Mutating a minibinder against acyl-coenzyme A thioesterase THEM4

The target was acyl-coenzyme A thioesterase THEM4 from Actinomycetes.

Target sequence: MYADHTFDERHLGAPGLAHGGAISAACDDIMGFTLWIARTPAVTRTLTVEYRQPVPLHTPIRLSAWIDHESDRLLHIAAVGSFDDRTYFTSSGVFVKVDVAHFRRYADLSTIDDFFANFTRTD

Starting binder sequence: SEDEVLIFLLMGIRAIRTAERFLFPSSAAAGGASAEELRERAERQRRIARMMEEQLDEAQRYIEENPDASPVLRRALAVAEERLRRLVQ

The predicted pose of the binder on its target:
């Protein structure tokens, strides 16, 4: 799957450039979307990002993500950030499949409301 | 199980936020998009909305069959319904 994502001043690293942490968060987000499509609850074990070129702010980066490999307990998800036929970063994630009950222990009314508040801060 | 319904709702809420950021950029960015790009965005939006509607239907059926479903599940369903409504507007 793919989507376009534009980093802005909220994601500032070096002048005019997206922060490496913001790039990694975008990779984790689109990989999480891939997990949702697959209906597979999993937690991030590793996330690796190769920063191939500086990412200018206000550039509509094409994020592509796919399941590269799946085993009994793991999903390997890959992502690439590109624009104008140039690759700006590549990413790979290893996700550990978990029992849905694992997440239930942390979900209560307080943490649910915090979870939703967290996602209202999107800048 | 209630746990399954709840966790898939939470995953779906995060997915909707991801779609809002990645599939539906700001109005300024959308203003520069071609007609073809706008049609492609609309098609992806409809696909995502249908997937989320299926999860909402599962959650509602669970609550109808289990009147003692927890407040946490009911809250998650309410939030998911609100987020889906915003996405399709």
């Amino acid at each position: 799957m793919y989507a376009d994502h534009t980093f802005d001043e909220r994601h500032l690293g070096a002048p005019g450039l997206a922060h490496g942490g913001a790039i990694s968060a975008a990779c984790d987000d689109i990989m999480g979307f891939t997990l949702w499509i697959a209906r597979t609850p999993a937690v991030t074990r590793t996330l690796t990002v190769e920063y191939r070129q500086p990412v200018p702010l206000h550039t509509p980066i094409r994020l592509s993500a796919w399941i590269d490999h799946e085993s009994d307990r793991l999903l390997h998800i890959a992502a690439v950030g590109s624009f104008d036929d140039r690759t700006y970063f590549t990413s790979s994630g290893v996700f550990v499949k978990v029992d849905v009950a694992h997440f239930r222990r942390y979900a209560d009314l307080s943490t649910i409301d915090d979870f939703f508040a967290n996602f209202t801060r999107t800048d | 199980s209630e746990d399954e319904v709840l966790i898939f709702l939470l995953m779906g809420i995060r997915a909707i936020r991801t779609a809002e950021r990645f599939l539906f950029p700001s109005s300024a960015a959308a203003g520069g998009a071609s007609a073809e790009e706008l049609r492609e965005r609309a098609e992806r939006q409809r696909r995502i909305a249908r997937m989320m509607e299926e999860q909402l239907d599962e959650a509602q059926r669970y609550i109808e069959e289990n009147p003692d479903a927890s407040p946490v599940l009911r809250r998650a369903l309410a939030v998911a319904e609100e987020r889906l409504r915003r996405l399709v507007q």

All structures and the effects of every mutation were inferred from computer predictions, not measured.

Round 1 tried G12K in the binder's first helix, where the glycine only grazed target W36. Predicted binding strength came out lower than for the starting design, which remained the running best. The lysine made little more contact with W36 than glycine had, and elsewhere binder L10 traded target I112 for F103. A likely reason is that a charged side chain was a poor neighbor for the largely nonpolar tryptophan.

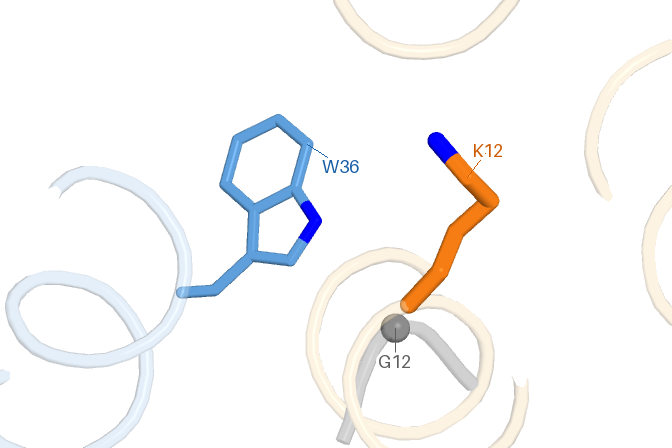
G12K beside target W36, with the old side chain in gray, the new one in orange and target residues in blue. Dashes in these pictures mark polar contacts in a single prediction; the text follows the consensus of the predictions, so the two can differ.

Round 2 tried F22H, further along the first helix. The phenylalanine lay against target A3, H5, A26, D29, I30 and L63, and its backbone hydrogen-bonded to that of target D4. The prediction flagged F22H as probably indistinguishable from the running best, and it was not kept. The histidine stayed against target H5 and A26 and formed hydrogen bonds to H5 and D29, which may have compensated for the lost nonpolar contact.

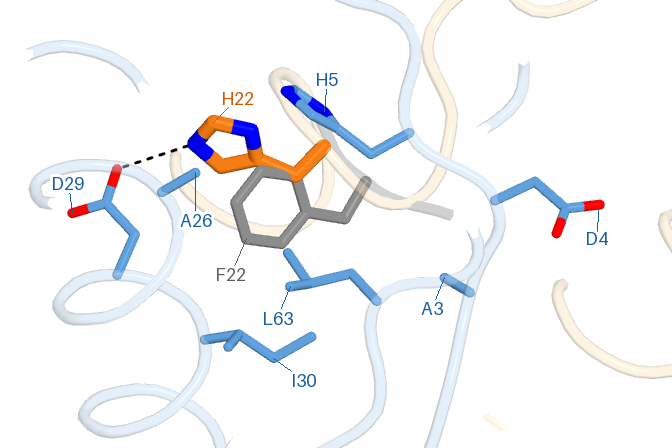
F22H among target residues including H5, A26, D29, I30 and L63.

Round 3 tried F8M, at a first-helix position that rested on target loop residues R39 and P41. Introducing it increased the binder's predicted affinity, and this variant became the running best. The methionine had the same partners, while binder L6 and L10 picked up target F103 and binder M11 picked up target T40. Perhaps a flexible side chain let the helix settle more comfortably against the loop than a rigid ring had.

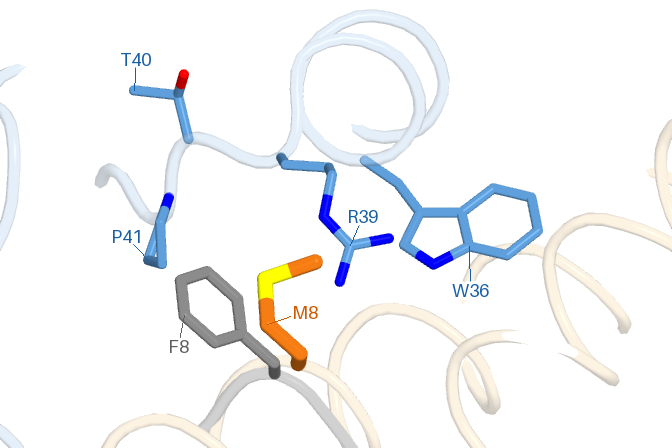
F8M with target W36, R39, T40 and P41.

Round 4 modeled Q45R in the second helix, where the glutamine had no consistent contact with the target. It appeared to leave computed binding unaffected and was set aside. The arginine found no lasting partner either, so the added charge presumably sat too far from the target to matter.

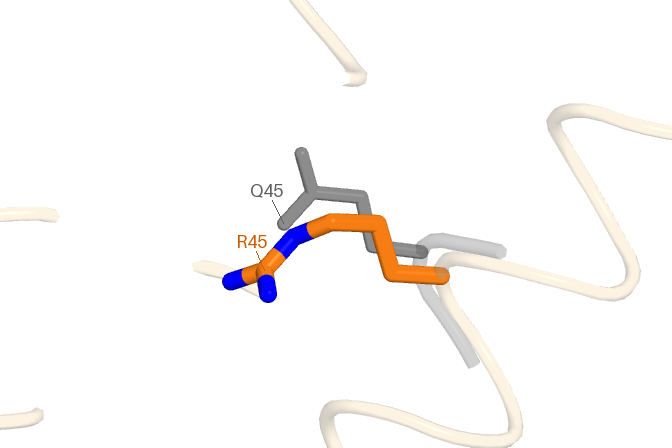
Q45R, with no target residue close enough to be drawn.

Round 5 combined G12L and L23I, both in the first helix. The glycine had only brushed target W36, and the leucine touched target A3. Predicted binding strength was far higher than for the running best, so both mutations were carried forward alongside F8M.

Binder L12 now sat against target W36, while binder I23 kept the contact with target A3. Binder I13 and Q55 gained target F119 and R39 respectively, although binder M8 lost target R39 and P41. Covering the tryptophan with a nonpolar side chain is the more obvious explanation, and it fits the earlier lysine result, but neither mutation was tested alone, so the credit belongs to the pair.

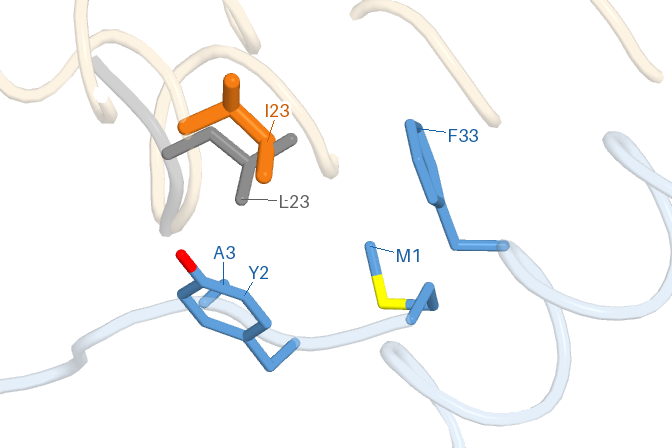
L23I with target M1, Y2, A3 and F33.

Round 6 tried L84F in the third helix, at a leucine that stayed clear of the target. The variant was predicted to bind about as tightly as the running best and was dropped. The phenylalanine also stayed out of the interface, which probably explains the result. Neighboring binder R83 did reach target F119, with no evident benefit.

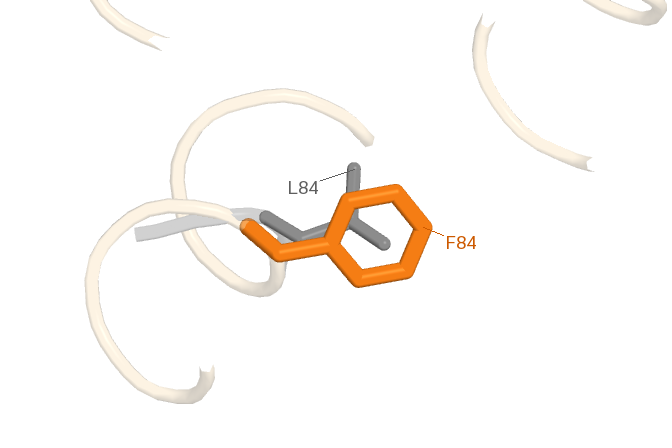
L84F, with no target residue near enough to be shown.

Round 7 paired E40R in the second helix with V72A in the third. The glutamate skimmed target Y2, and the valine leaned on target I112 and F116. Introducing the pair left predicted affinity essentially unchanged, and neither was kept. The arginine was just as marginal to target Y2, and the alanine retained only a faint contact with target F116. The valine's contacts therefore seemed dispensable, unless the two mutations offset each other.

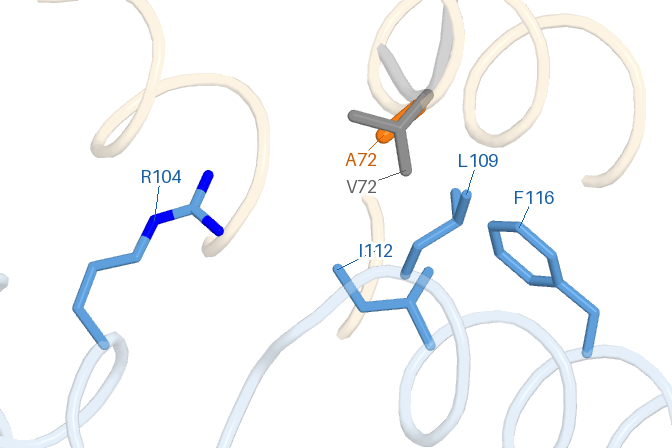
V72A with target R104, L109, I112 and F116.

Round 8 modeled I13H with F22Y. In the first helix, the isoleucine met target F115, F116 and F119, while the phenylalanine met target H5, A26, D29, I30 and L63. Computed binding appeared unaffected, and the running best stood. The histidine kept only target F116, while the tyrosine lost target I30 but added a hydrogen bond to D29. A ring with a polar group again seemed acceptable at binder position 22, although a gain there could have hidden a loss at position 13.

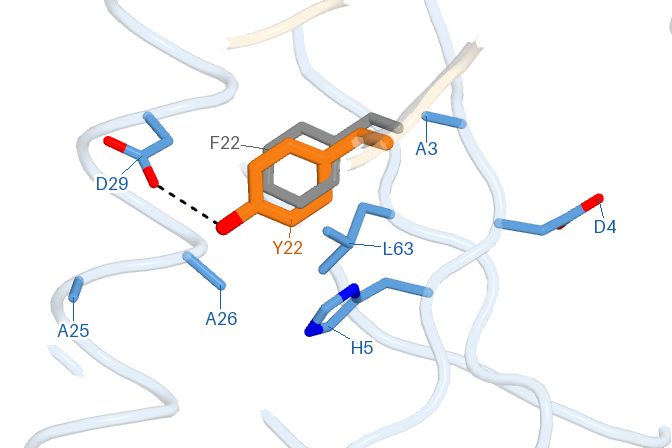
F22Y among target residues including H5, A26, D29 and L63.

Round 9 tried R21H, replacing a first-helix arginine that formed a salt bridge with target D29. Predicted binding strength seemed level with the running best, so the arginine stayed. The histidine gave up the salt bridge and only lightly touched target H5. That ion pair may have been worth little, as is common when water competes for the charges.

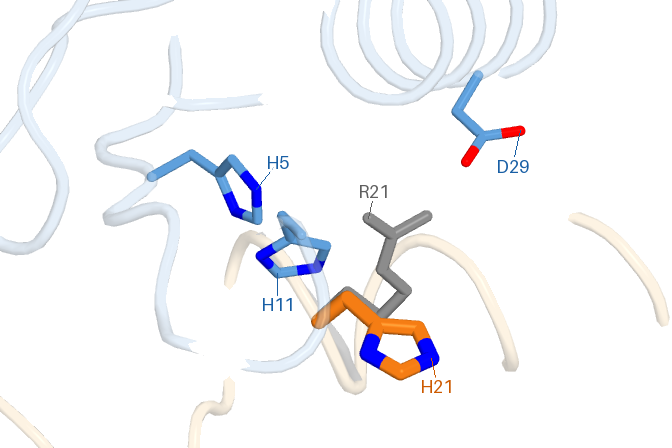
R21H with target H5, H11 and D29.

Round 10 combined T18Y in the first helix and I48R in the second. The threonine contacted target D29 and F33, and the isoleucine covered target F33 and W36. The prediction flagged the pair as probably looser than the running best, and it was rejected.

The tyrosine kept target D29 but lost F33, and the arginine kept target F33 but exchanged W36 for I37. Binder F22 and I23 also slipped off target A26 and A3 respectively. The tyrosine may have been too bulky, or the arginine's charge may have suited the aromatic patch poorly, and this round could not separate the two.

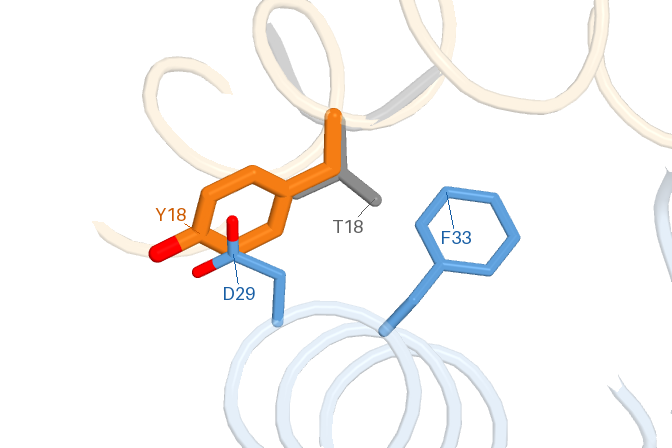
T18Y with target D29 and F33.

Round 11 tried R14L in the first helix. In the running best this arginine lay against target F115, without the salt bridges to target D28 and D29 that it had made in the starting design. Introducing leucine left predicted affinity about where it was, and the mutation was not adopted. The leucine touched target F115 and F119, suggesting that a nonpolar side chain could stand in for the arginine's hydrocarbon stem.

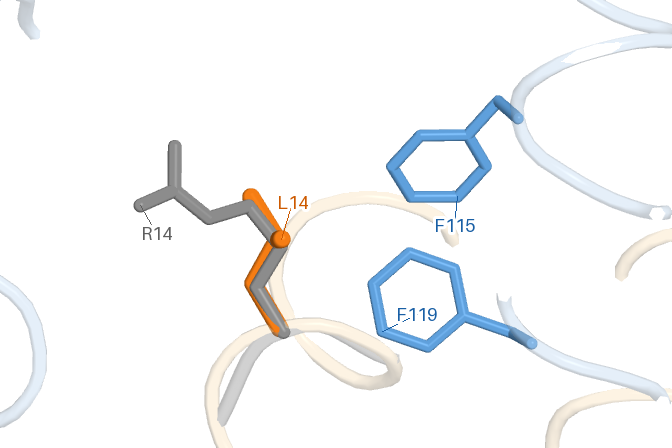
R14L with target F115 and F119.

Round 12 modeled F22G, removing the ring that sat among target H5, A26, D29, I30 and L63. It appeared to impair computed binding, so the phenylalanine stayed. The glycine was left with a backbone hydrogen bond to target D4. Binder R14 regained its salt bridges to target D28 and D29, but these did not make up the difference. The vacated space was the likely cost, possibly compounded by glycine's tendency to loosen a helix.

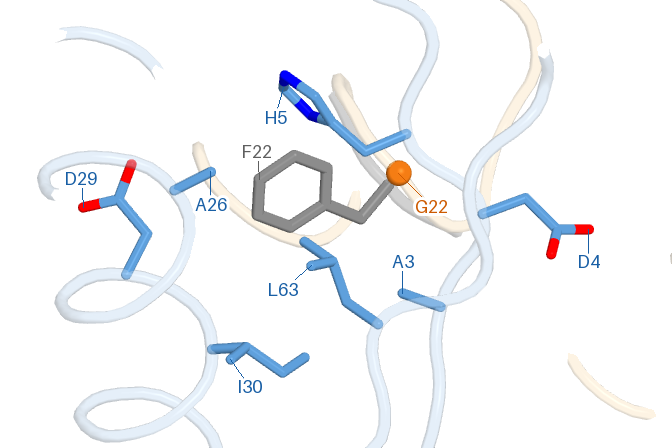
F22G among target residues including D4, H5, A26, D29 and L63.

Round 13 paired L12Y with F22V. The leucine rested on target W36, and the phenylalanine occupied the site lined by target H5, A26, D29, I30 and L63. Predicted binding strength was far lower than for the running best, and both were discarded.

The tyrosine still touched target W36, but the valine reached only target A3 and H5. Binder I23 lost target A3, and binder Q55 lost target R39. A short, branched valine probably could not fill the ring's place, in line with the glycine result, though the larger tyrosine may also have contributed.

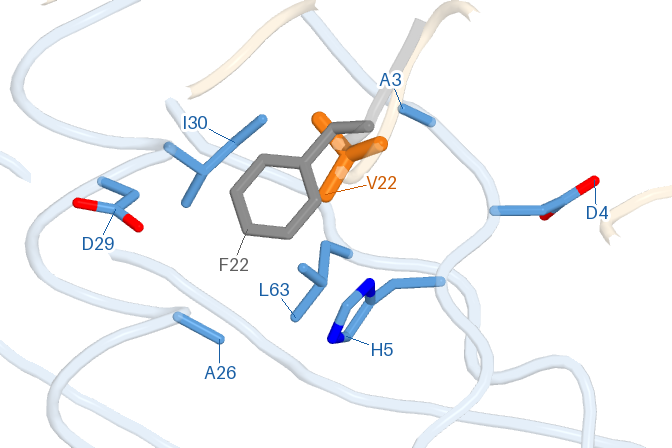
F22V among target residues including A3, H5, A26, D29 and L63.

Round 14 combined R44Q in the second helix with V72A. The arginine lay along target Y2 and hydrogen-bonded to both its backbone and its side chain, while the valine touched target I112 and F116. The pair was flagged in the prediction as probably indistinguishable from the running best, which stayed in place. The glutamine preserved the packing and the backbone hydrogen bond with target Y2, so it may have been an adequate substitute. The alanine again only grazed target F116, adding to the evidence that binder V72 contributed little.

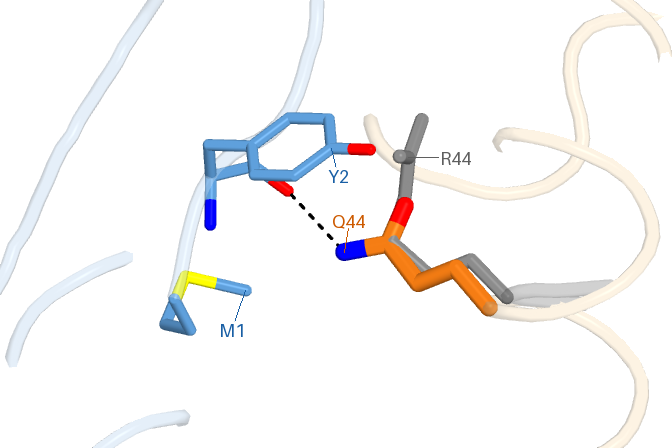
R44Q with target M1 and Y2.

Round 15 tried D3E near the start of the first helix, where the aspartate touched target V100 and formed a salt bridge with target R104. Introducing glutamate made no real difference to predicted affinity, and it was not retained. It kept both interactions and added some packing against R104. With the charge conserved, the extra length was presumably easy to accommodate at the end of the helix.

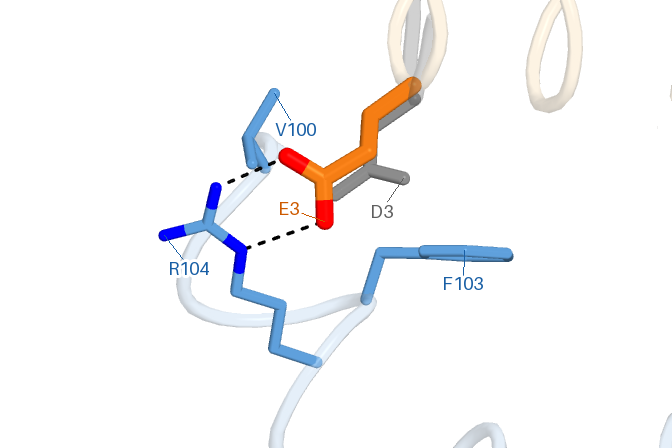
D3E with target V100, F103 and R104.

Round 16 modeled I7F with A19V, both in the first helix. The isoleucine nestled against target P41, V100 and F103, and the alanine faced target F33. Together the mutations appeared to impair computed binding severely, and neither was kept.

Both new residues held the old partners, and the phenylalanine even added target V98. However, binder M11, a helical turn from that ring, lost target L35, W36 and T40. Extra bulk at one or both positions may have propped the helix away from the target, so that a local gain in contact cost more elsewhere.

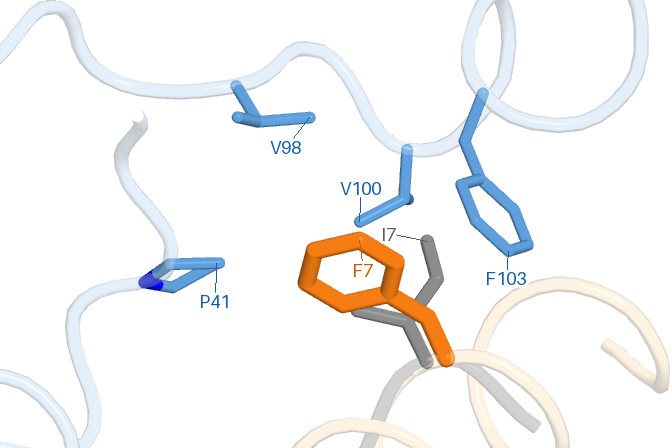
I7F with target P41, V98, V100 and F103.

Round 17 tried V79E in the third helix, where the valine touched target F116. Predicted binding strength seemed on a par with the running best, and the valine stayed. The glutamate still met F116, while binder R14 recovered its salt bridges to target D28 and D29 and binder I23 lost target A3. This position was probably exposed enough for glutamate to lay its stem on the ring and leave its charge in water.

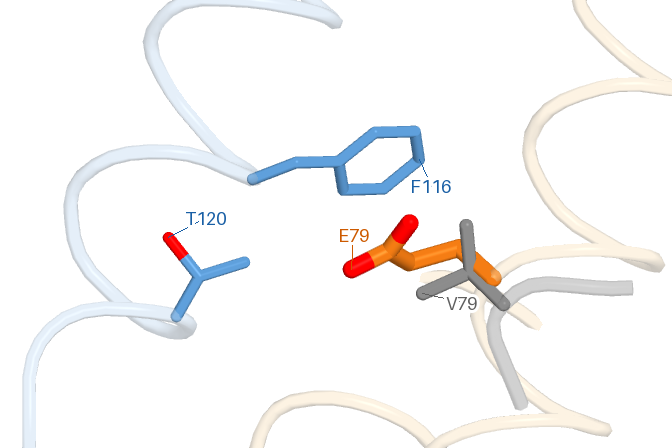
V79E with target F116 and T120.

Round 18 tried R44L, replacing the arginine that lay against target Y2 and hydrogen-bonded to it. The prediction flagged it as probably neither tighter nor looser than the running best, and it was not kept. The leucine made no hydrogen bonds to Y2 and hardly reached it, while binder I23 shifted from target A3 to F33. Together with the glutamine variant, this suggested that the hold on target Y2 added little.

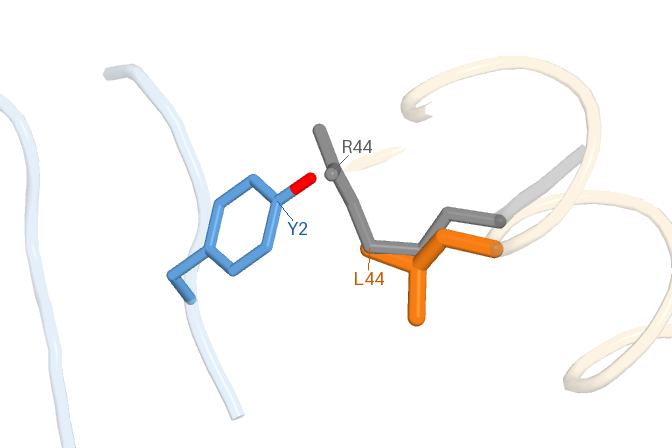
R44L with target Y2.

The overall best was the round 5 design, carrying F8M, G12L and L23I. It was predicted to bind far better than the starting design, and its interface was modeled with confidence.

Final binder sequence: SEDEVLIMLLMLIRAIRTAERFIFPSSAAAGGASAEELRERAERQRRIARMMEEQLDEAQRYIEENPDASPVLRRALAVAEERLRRLVQ

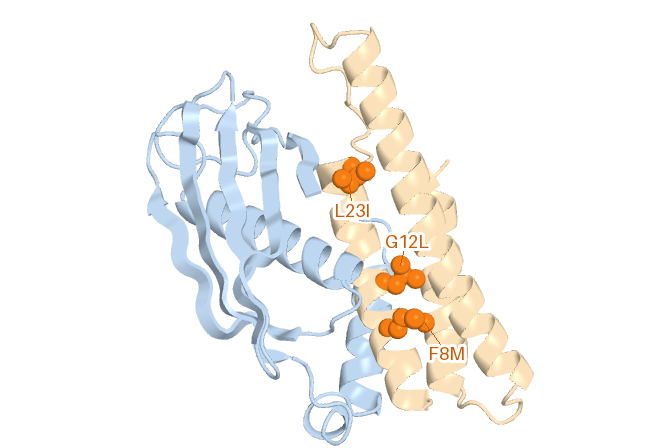
The whole final complex, with the target in pale blue, the binder in pale orange and the side chains that differ from the start as orange spheres.

For this target, the predictions favor a mostly nonpolar first helix fitted closely around target F33 and W36. Binder M11, L12, A15, T18 and A19 covered that patch, backed by binder I48, M51, M52 and Q55 from the second helix. On the binder, the preferred choices were methionine over phenylalanine at position 8, and leucine at 12 together with isoleucine at 23. Binder position 22 appears to need a ring for the site around target H5, A26 and D29, with phenylalanine, histidine and tyrosine all acceptable. Binder I7 and L10 extended the nonpolar face toward target P41, F103 and F115.

The predictions argue against lysine at binder position 12 and glycine at 22, and against the pairs L12Y with F22V, T18Y with I48R, and I7F with A19V. The likely lesson is to avoid adding charge beside target W36, emptying the ring's site or enlarging residues that already fit snugly. Binder positions 3, 14, 21, 44, 72 and 79 tolerated the substitutions tried despite touching the target, so the predictions favor getting the central nonpolar fit settled before tuning the salt bridges and hydrogen bonds around it.